Side-chain changes in a nanobody against SixA

A lysine stands out from a helix of the bacterial phosphohistidine phosphatase SixA, a positive charge beside a patch of leucines. Nearby lies a loop rich in glutamate and proline. This surface is the target of the nanobody followed here. All structures and binding outcomes are computed predictions, and none comes from an experiment.

Target sequence: MDLILWRHAEAEPGDEGLPDIERALTPKGQKQAKRMGQWLDSQLPESCRILVSPAVRTVQTAEGLGRKYKTVPALAPGAEAAAILKAANWPASKETVVIVGHQPTLGQVAALLLAGEELDWEMKKAGAWWFVQREPEEPVTLKAVMSADLVVK

Starting nanobody: EVQLVESGGGLVQAGGSLRLSCAASGFTSSIIFTDWYRQAPGKQRVVVASIFKRGSIFYSNSVKGRFTISRDNAKNTVYLQMNSLKPEDTAVYYCAAFAPSDDDGTLFYYWGQGTQVTVSS

Residues are numbered sequentially along each chain, not by an antibody scheme. The binder's first two binding loops, CDR1 and CDR2, gather around that lysine, target Lys86. Its framework meets the target loop from Asn89 to Lys94, while CDR3 reaches target Leu113 to Gly116 and Glu137 to Val140. Each mutant changes one binder residue in the best design so far and is compared with that design.

Leu107Thr replaces a CDR3 leucine that rests against target Leu114, Ala115 and Gly116, at the end of a helix. The mutant comes out behind in the prediction, so leucine stays. No reliable pose emerges, but threonine is probably too short and polar to cover this nonpolar spot.

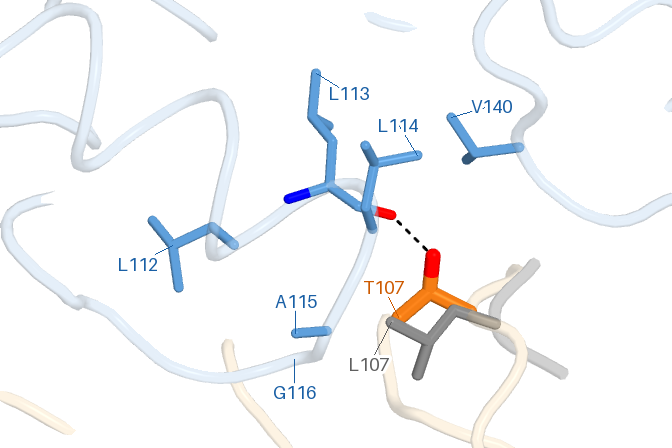
Leu107Thr, with the old side chain in gray, the new one in orange, and target Leu112 to Gly116 and Val140 in blue. Each close-up shows one of several predicted models, with close polar atoms joined by dashes; the text follows the consensus of the predictions, so the two can differ.

Pro100Arg changes a CDR3 proline that has no consistent contact with the target. This mutant is superior by the score and becomes the best design so far. The arginine donates a hydrogen bond to the backbone of target Ala115. Carbonyl oxygens at the end of a helix often lack partners, which may explain the value of a long, positively charged donor here.

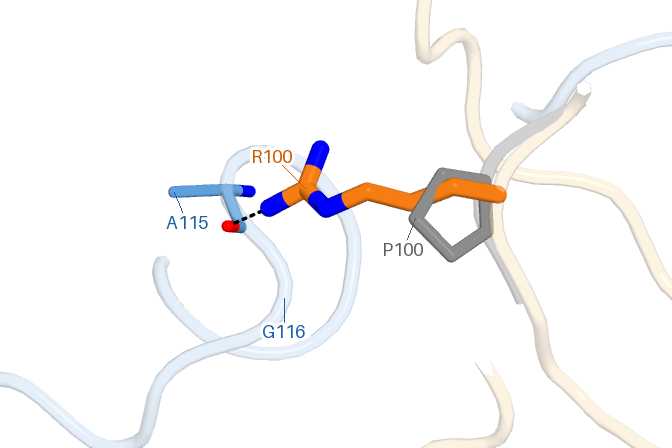
Pro100Arg beside target Ala115 and Gly116.

Phe108Arg alters a CDR3 residue lying along target Glu137, Glu138 and Pro139. It comes out ahead in the prediction and is carried forward. Arginine keeps that packing and adds a hydrogen bond to the backbone of target Glu137. Its neighbours engage the same glutamate, binder Tyr109 through a backbone-to-backbone hydrogen bond and binder Tyr110 through packing. The gain likely reflects this closer pairing of the loops. Opposite charges may help too, although no salt bridge appears.

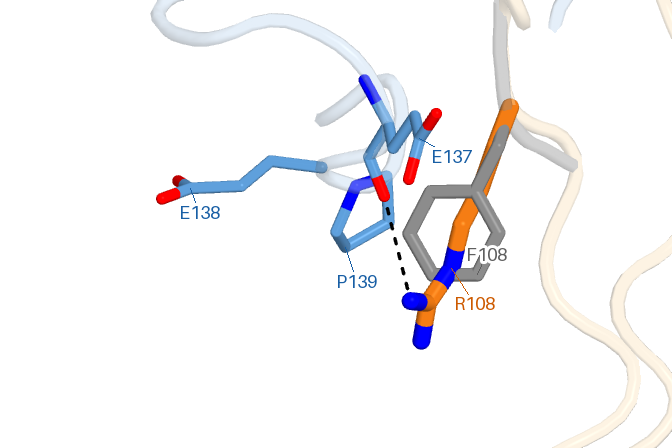
Phe108Arg with target Glu137, Glu138 and Pro139.

Phe98Asn puts a small amide in place of a CDR3 ring that sits against target Leu113 and Val140. By the score the mutant is far inferior, and phenylalanine is retained. The binder cannot be placed with confidence. A plausible cause is that asparagine offers these two hydrophobic side chains little surface to pack against.

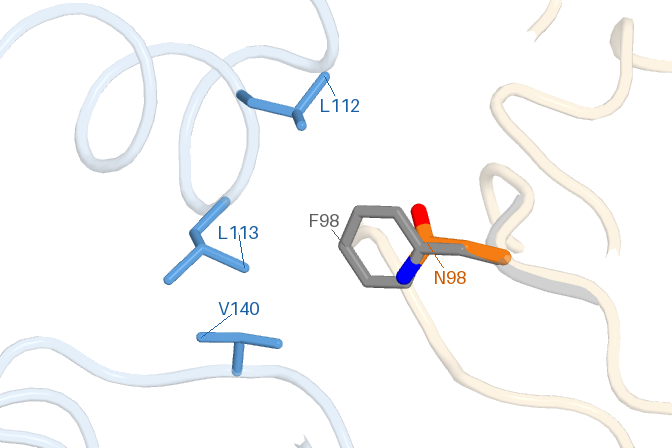
Phe98Asn laid onto the earlier design's pose, with target Leu112, Leu113 and Val140.

Tyr109Thr shrinks a CDR3 residue that contacts target Trp90 and Pro91 and pairs its backbone with target Glu137. The prediction puts this mutant far ahead, making it the best design so far. Threonine gives up Trp90, keeps the other contacts and forms a hydrogen bond to target Gln133. Binder Phe33 also picks up target Lys86, and binder Trp111 picks up target Pro136. A compact side chain with its hydroxyl near the backbone may let the surrounding interface settle more closely.

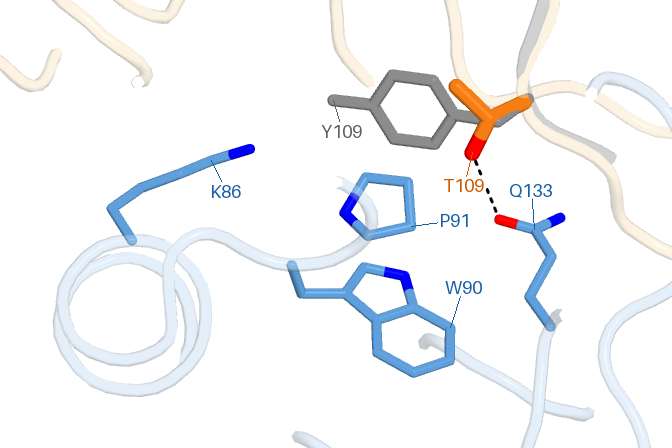
Tyr109Thr among target Lys86, Trp90, Pro91 and Gln133.

Arg54Ser removes a CDR2 arginine with no lasting target contact. The score is essentially unchanged, and the mutation is not kept. Serine grazes target Glu118 and binder Phe52 gains contact with target Leu112, apparently to little effect.

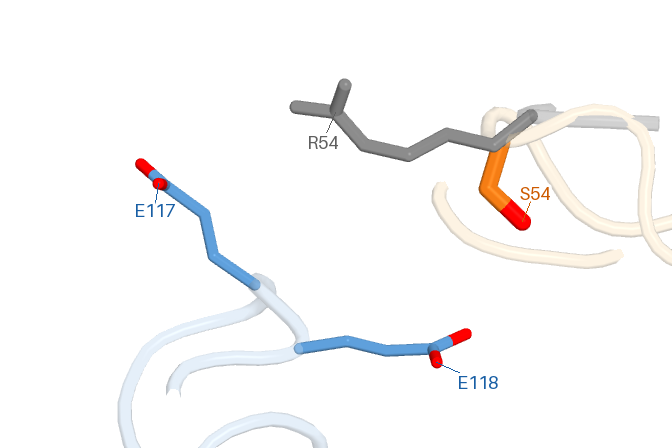
Arg54Ser near target Glu117 and Glu118.

Arg108Phe restores the original ring where arginine lines target Glu137 to Pro139 and bonds to the Glu137 backbone. The reversal is inferior by the score, so arginine remains. Phenylalanine covers the same residues but cannot make the side-chain hydrogen bond, and binder Thr109 and Tyr110 both lose their contacts with target Glu137. This supports the idea that arginine helps hold the neighbouring stretch of CDR3 in place.

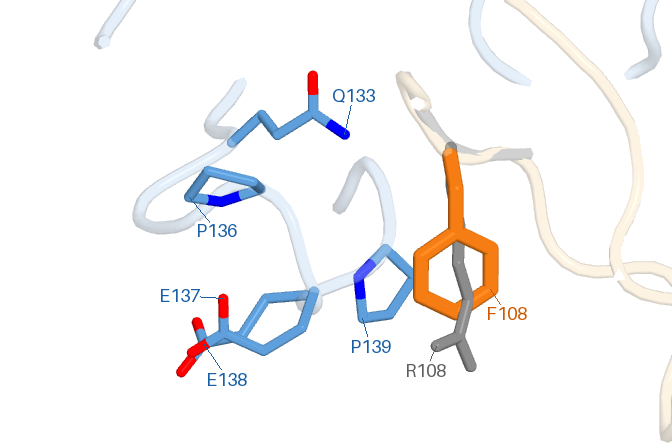
Arg108Phe with target Gln133 and Pro136 to Pro139.

Ser56Ile exchanges a CDR2 serine, hydrogen-bonded to target Glu80, for a branched hydrocarbon. The two designs come out about level, and serine stays. Isoleucine only brushes target Glu80, Ala82 and Glu118, while binder Phe33 loses target Lys86. The serine's bond may be worth little because water can readily replace it.

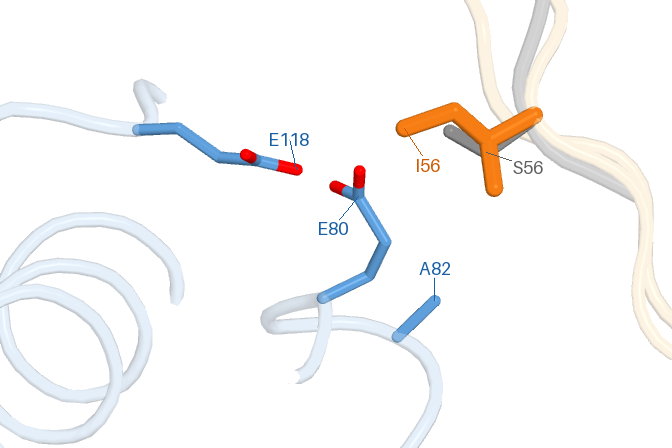
Ser56Ile beside target Glu80, Ala82 and Glu118.

Arg108Tyr places a ring bearing a hydroxyl where arginine packs along the acidic loop and bonds to target Glu137. It falls far behind in the prediction and is dropped. Packing on the loop survives, but the hydrogen bond goes, as do the contacts of binder Thr109 and Tyr110 with target Glu137. A hydroxyl on a rigid ring seems no substitute for arginine's flexible, charged tip. The contacts do not explain why tyrosine costs more than phenylalanine.

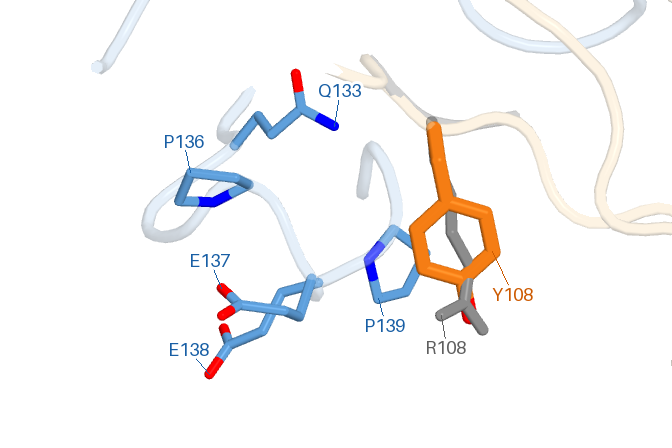
Arg108Tyr with target Gln133 and Pro136 to Pro139.

Arg54Gly strips the side chain from the CDR2 arginine that has no regular partner on the target. The prediction hardly moves, and arginine is kept. Glycine finds no partner either, suggesting that this side chain contributes little.

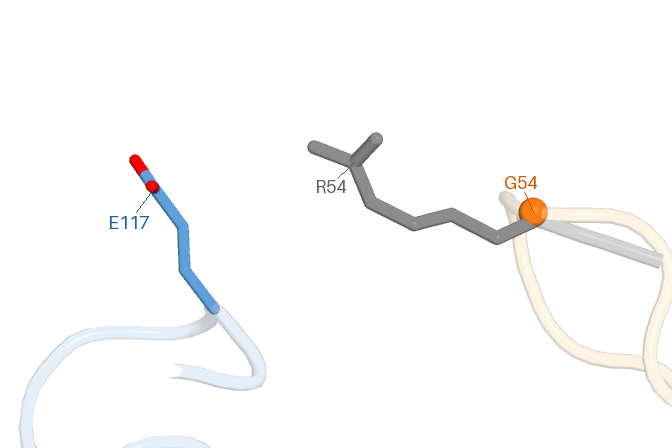
Arg54Gly near target Glu117.

Arg54Asn gives the same unengaged position a neutral amide. This mutant roughly ties with the best design so far and is not adopted. Asparagine lightly touches target Glu118, and binder Ser56 loses its bond to target Glu80, another hint that this bond is dispensable.

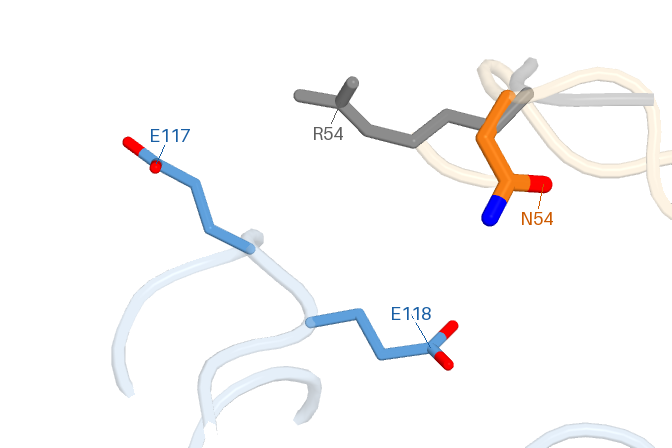
Arg54Asn near target Glu117 and Glu118.

Leu107Phe enlarges the leucine that covers target Leu114 to Gly116 and by now also pairs its backbone with target Val140. The result is far inferior by the score, and leucine stays. The binder adopts a different pose, with the ring against target Trp90, Pro91, Leu112, Leu113 and Val140 and the backbone bond gone. Touching more residues does not ensure a better fit. Taken with the threonine mutant, this suggests that the site needs leucine's size and shape as well as its nonpolar character.

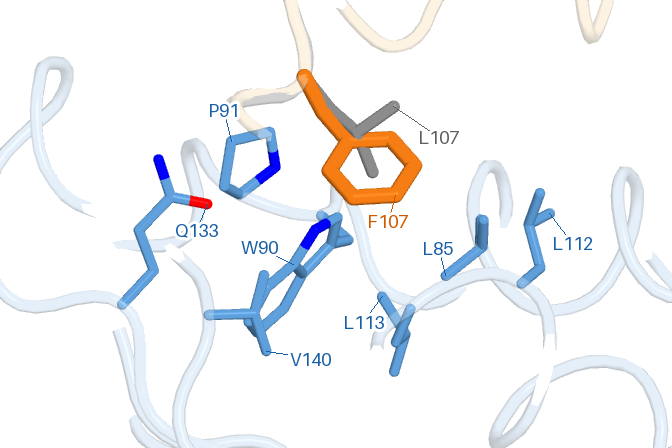
Leu107Phe, with the old binder laid onto the new pose, among target Trp90, Pro91, Leu112, Leu113 and Val140.

Thr109His replaces the threonine that touches target Pro91, bonds to target Gln133 and pairs with the backbone of target Glu137. Histidine comes out far behind in the prediction and is discarded. It keeps the Pro91 and Glu137 contacts but lacks the Gln133 bond, and binder Phe33 loses target Lys86. Like tyrosine, histidine may be too bulky to position a polar group as threonine does.

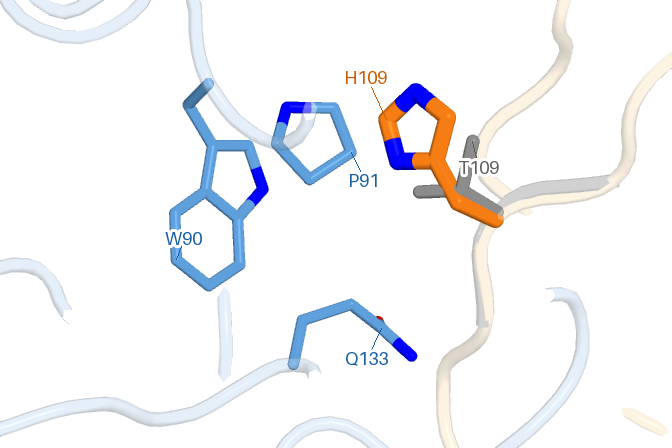
Thr109His with target Trp90, Pro91 and Gln133.

Phe52Trp widens a CDR2 ring that leans on target Ala82 and Lys86. The score stays about the same, so phenylalanine is retained. Tryptophan trades Lys86 for target Leu85 and Leu112, while binder Phe98 gains target Leu112 and binder Leu107 gains target Leu113. Meanwhile binder Phe33 loses target Lys86, and binder Thr109 loses its bond to target Gln133. Gains and losses may cancel, or that bond may be only part of threonine's advantage.

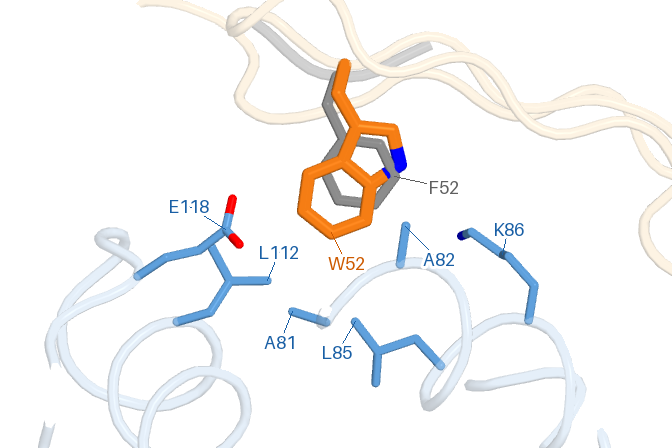
Phe52Trp among target Ala82, Leu85, Lys86 and Leu112.

Thr106Leu changes a CDR3 threonine resting on target Pro139. Neither design is clearly ahead, and threonine stays. Leucine makes the same contact, although binder Phe33 loses target Lys86, so the hydroxyl appears unnecessary here.

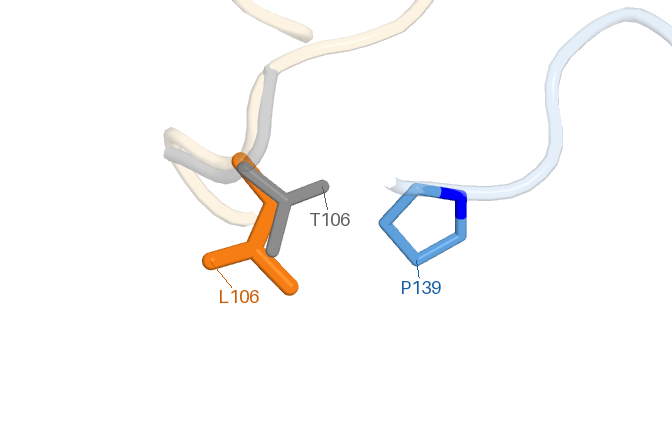
Thr106Leu beside target Pro139.

Thr106Pro puts a rigid ring at that same contact with target Pro139. The mutant is inferior by the score and is set aside. Proline keeps the contact and binder Phe52 gains target Leu112, but binder Arg108 slips off target Glu138. Since leucine is tolerated, the cost probably comes from proline's restriction of the backbone.

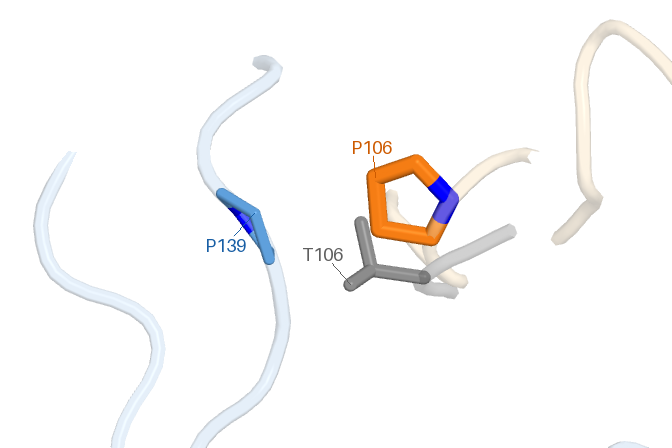
Thr106Pro beside target Pro139.

Asp35Gln neutralizes and lengthens the CDR1 aspartate that forms a salt bridge with target Lys86. In the prediction it lands far behind, so aspartate remains. There is no dependable pose to inspect. The likely problem is that the lysine, flanked by nonpolar binder side chains, would be enclosed without a compensating charge.

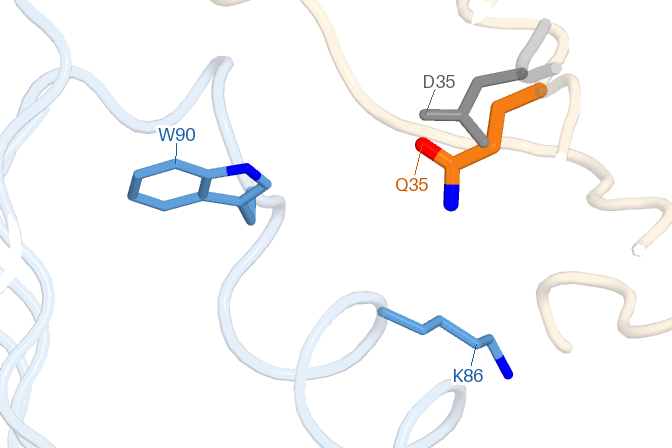
Asp35Gln with target Lys86 and Trp90.

The best design overall carries Pro100Arg, Phe108Arg and Tyr109Thr, all in CDR3. It is far superior to the start by the score, and its interface is predicted with confidence.

Final nanobody: EVQLVESGGGLVQAGGSLRLSCAASGFTSSIIFTDWYRQAPGKQRVVVASIFKRGSIFYSNSVKGRFTISRDNAKNTVYLQMNSLKPEDTAVYYCAAFARSDDDGTLRTYWGQGTQVTVSS

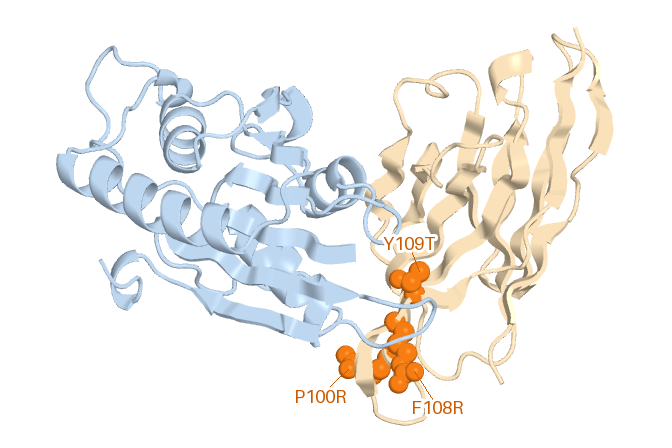
The final complex, with the target in pale blue, the binder in pale orange and the side chains that differ from the start as orange spheres.

Against this surface of SixA, the predictions favor a binder with Asp35 to pair with target Lys86, and with well-fitted hydrophobic side chains, Phe98 and Leu107, over target Leu113 to Gly116 and Val140. They favor arginine at binder positions 100 and 108, donating hydrogen bonds to the target backbone at Ala115 and Glu137, and a compact threonine at binder position 109, by target Pro91 and Gln133. Binder positions 52, 54 and 56 tolerate the changes tried, and 106 accepts leucine. The changes to avoid in the binder are loss of the charge at 35, small polar residues at 98 or 107, aromatic rings at 107, 108 or 109, and proline at 106.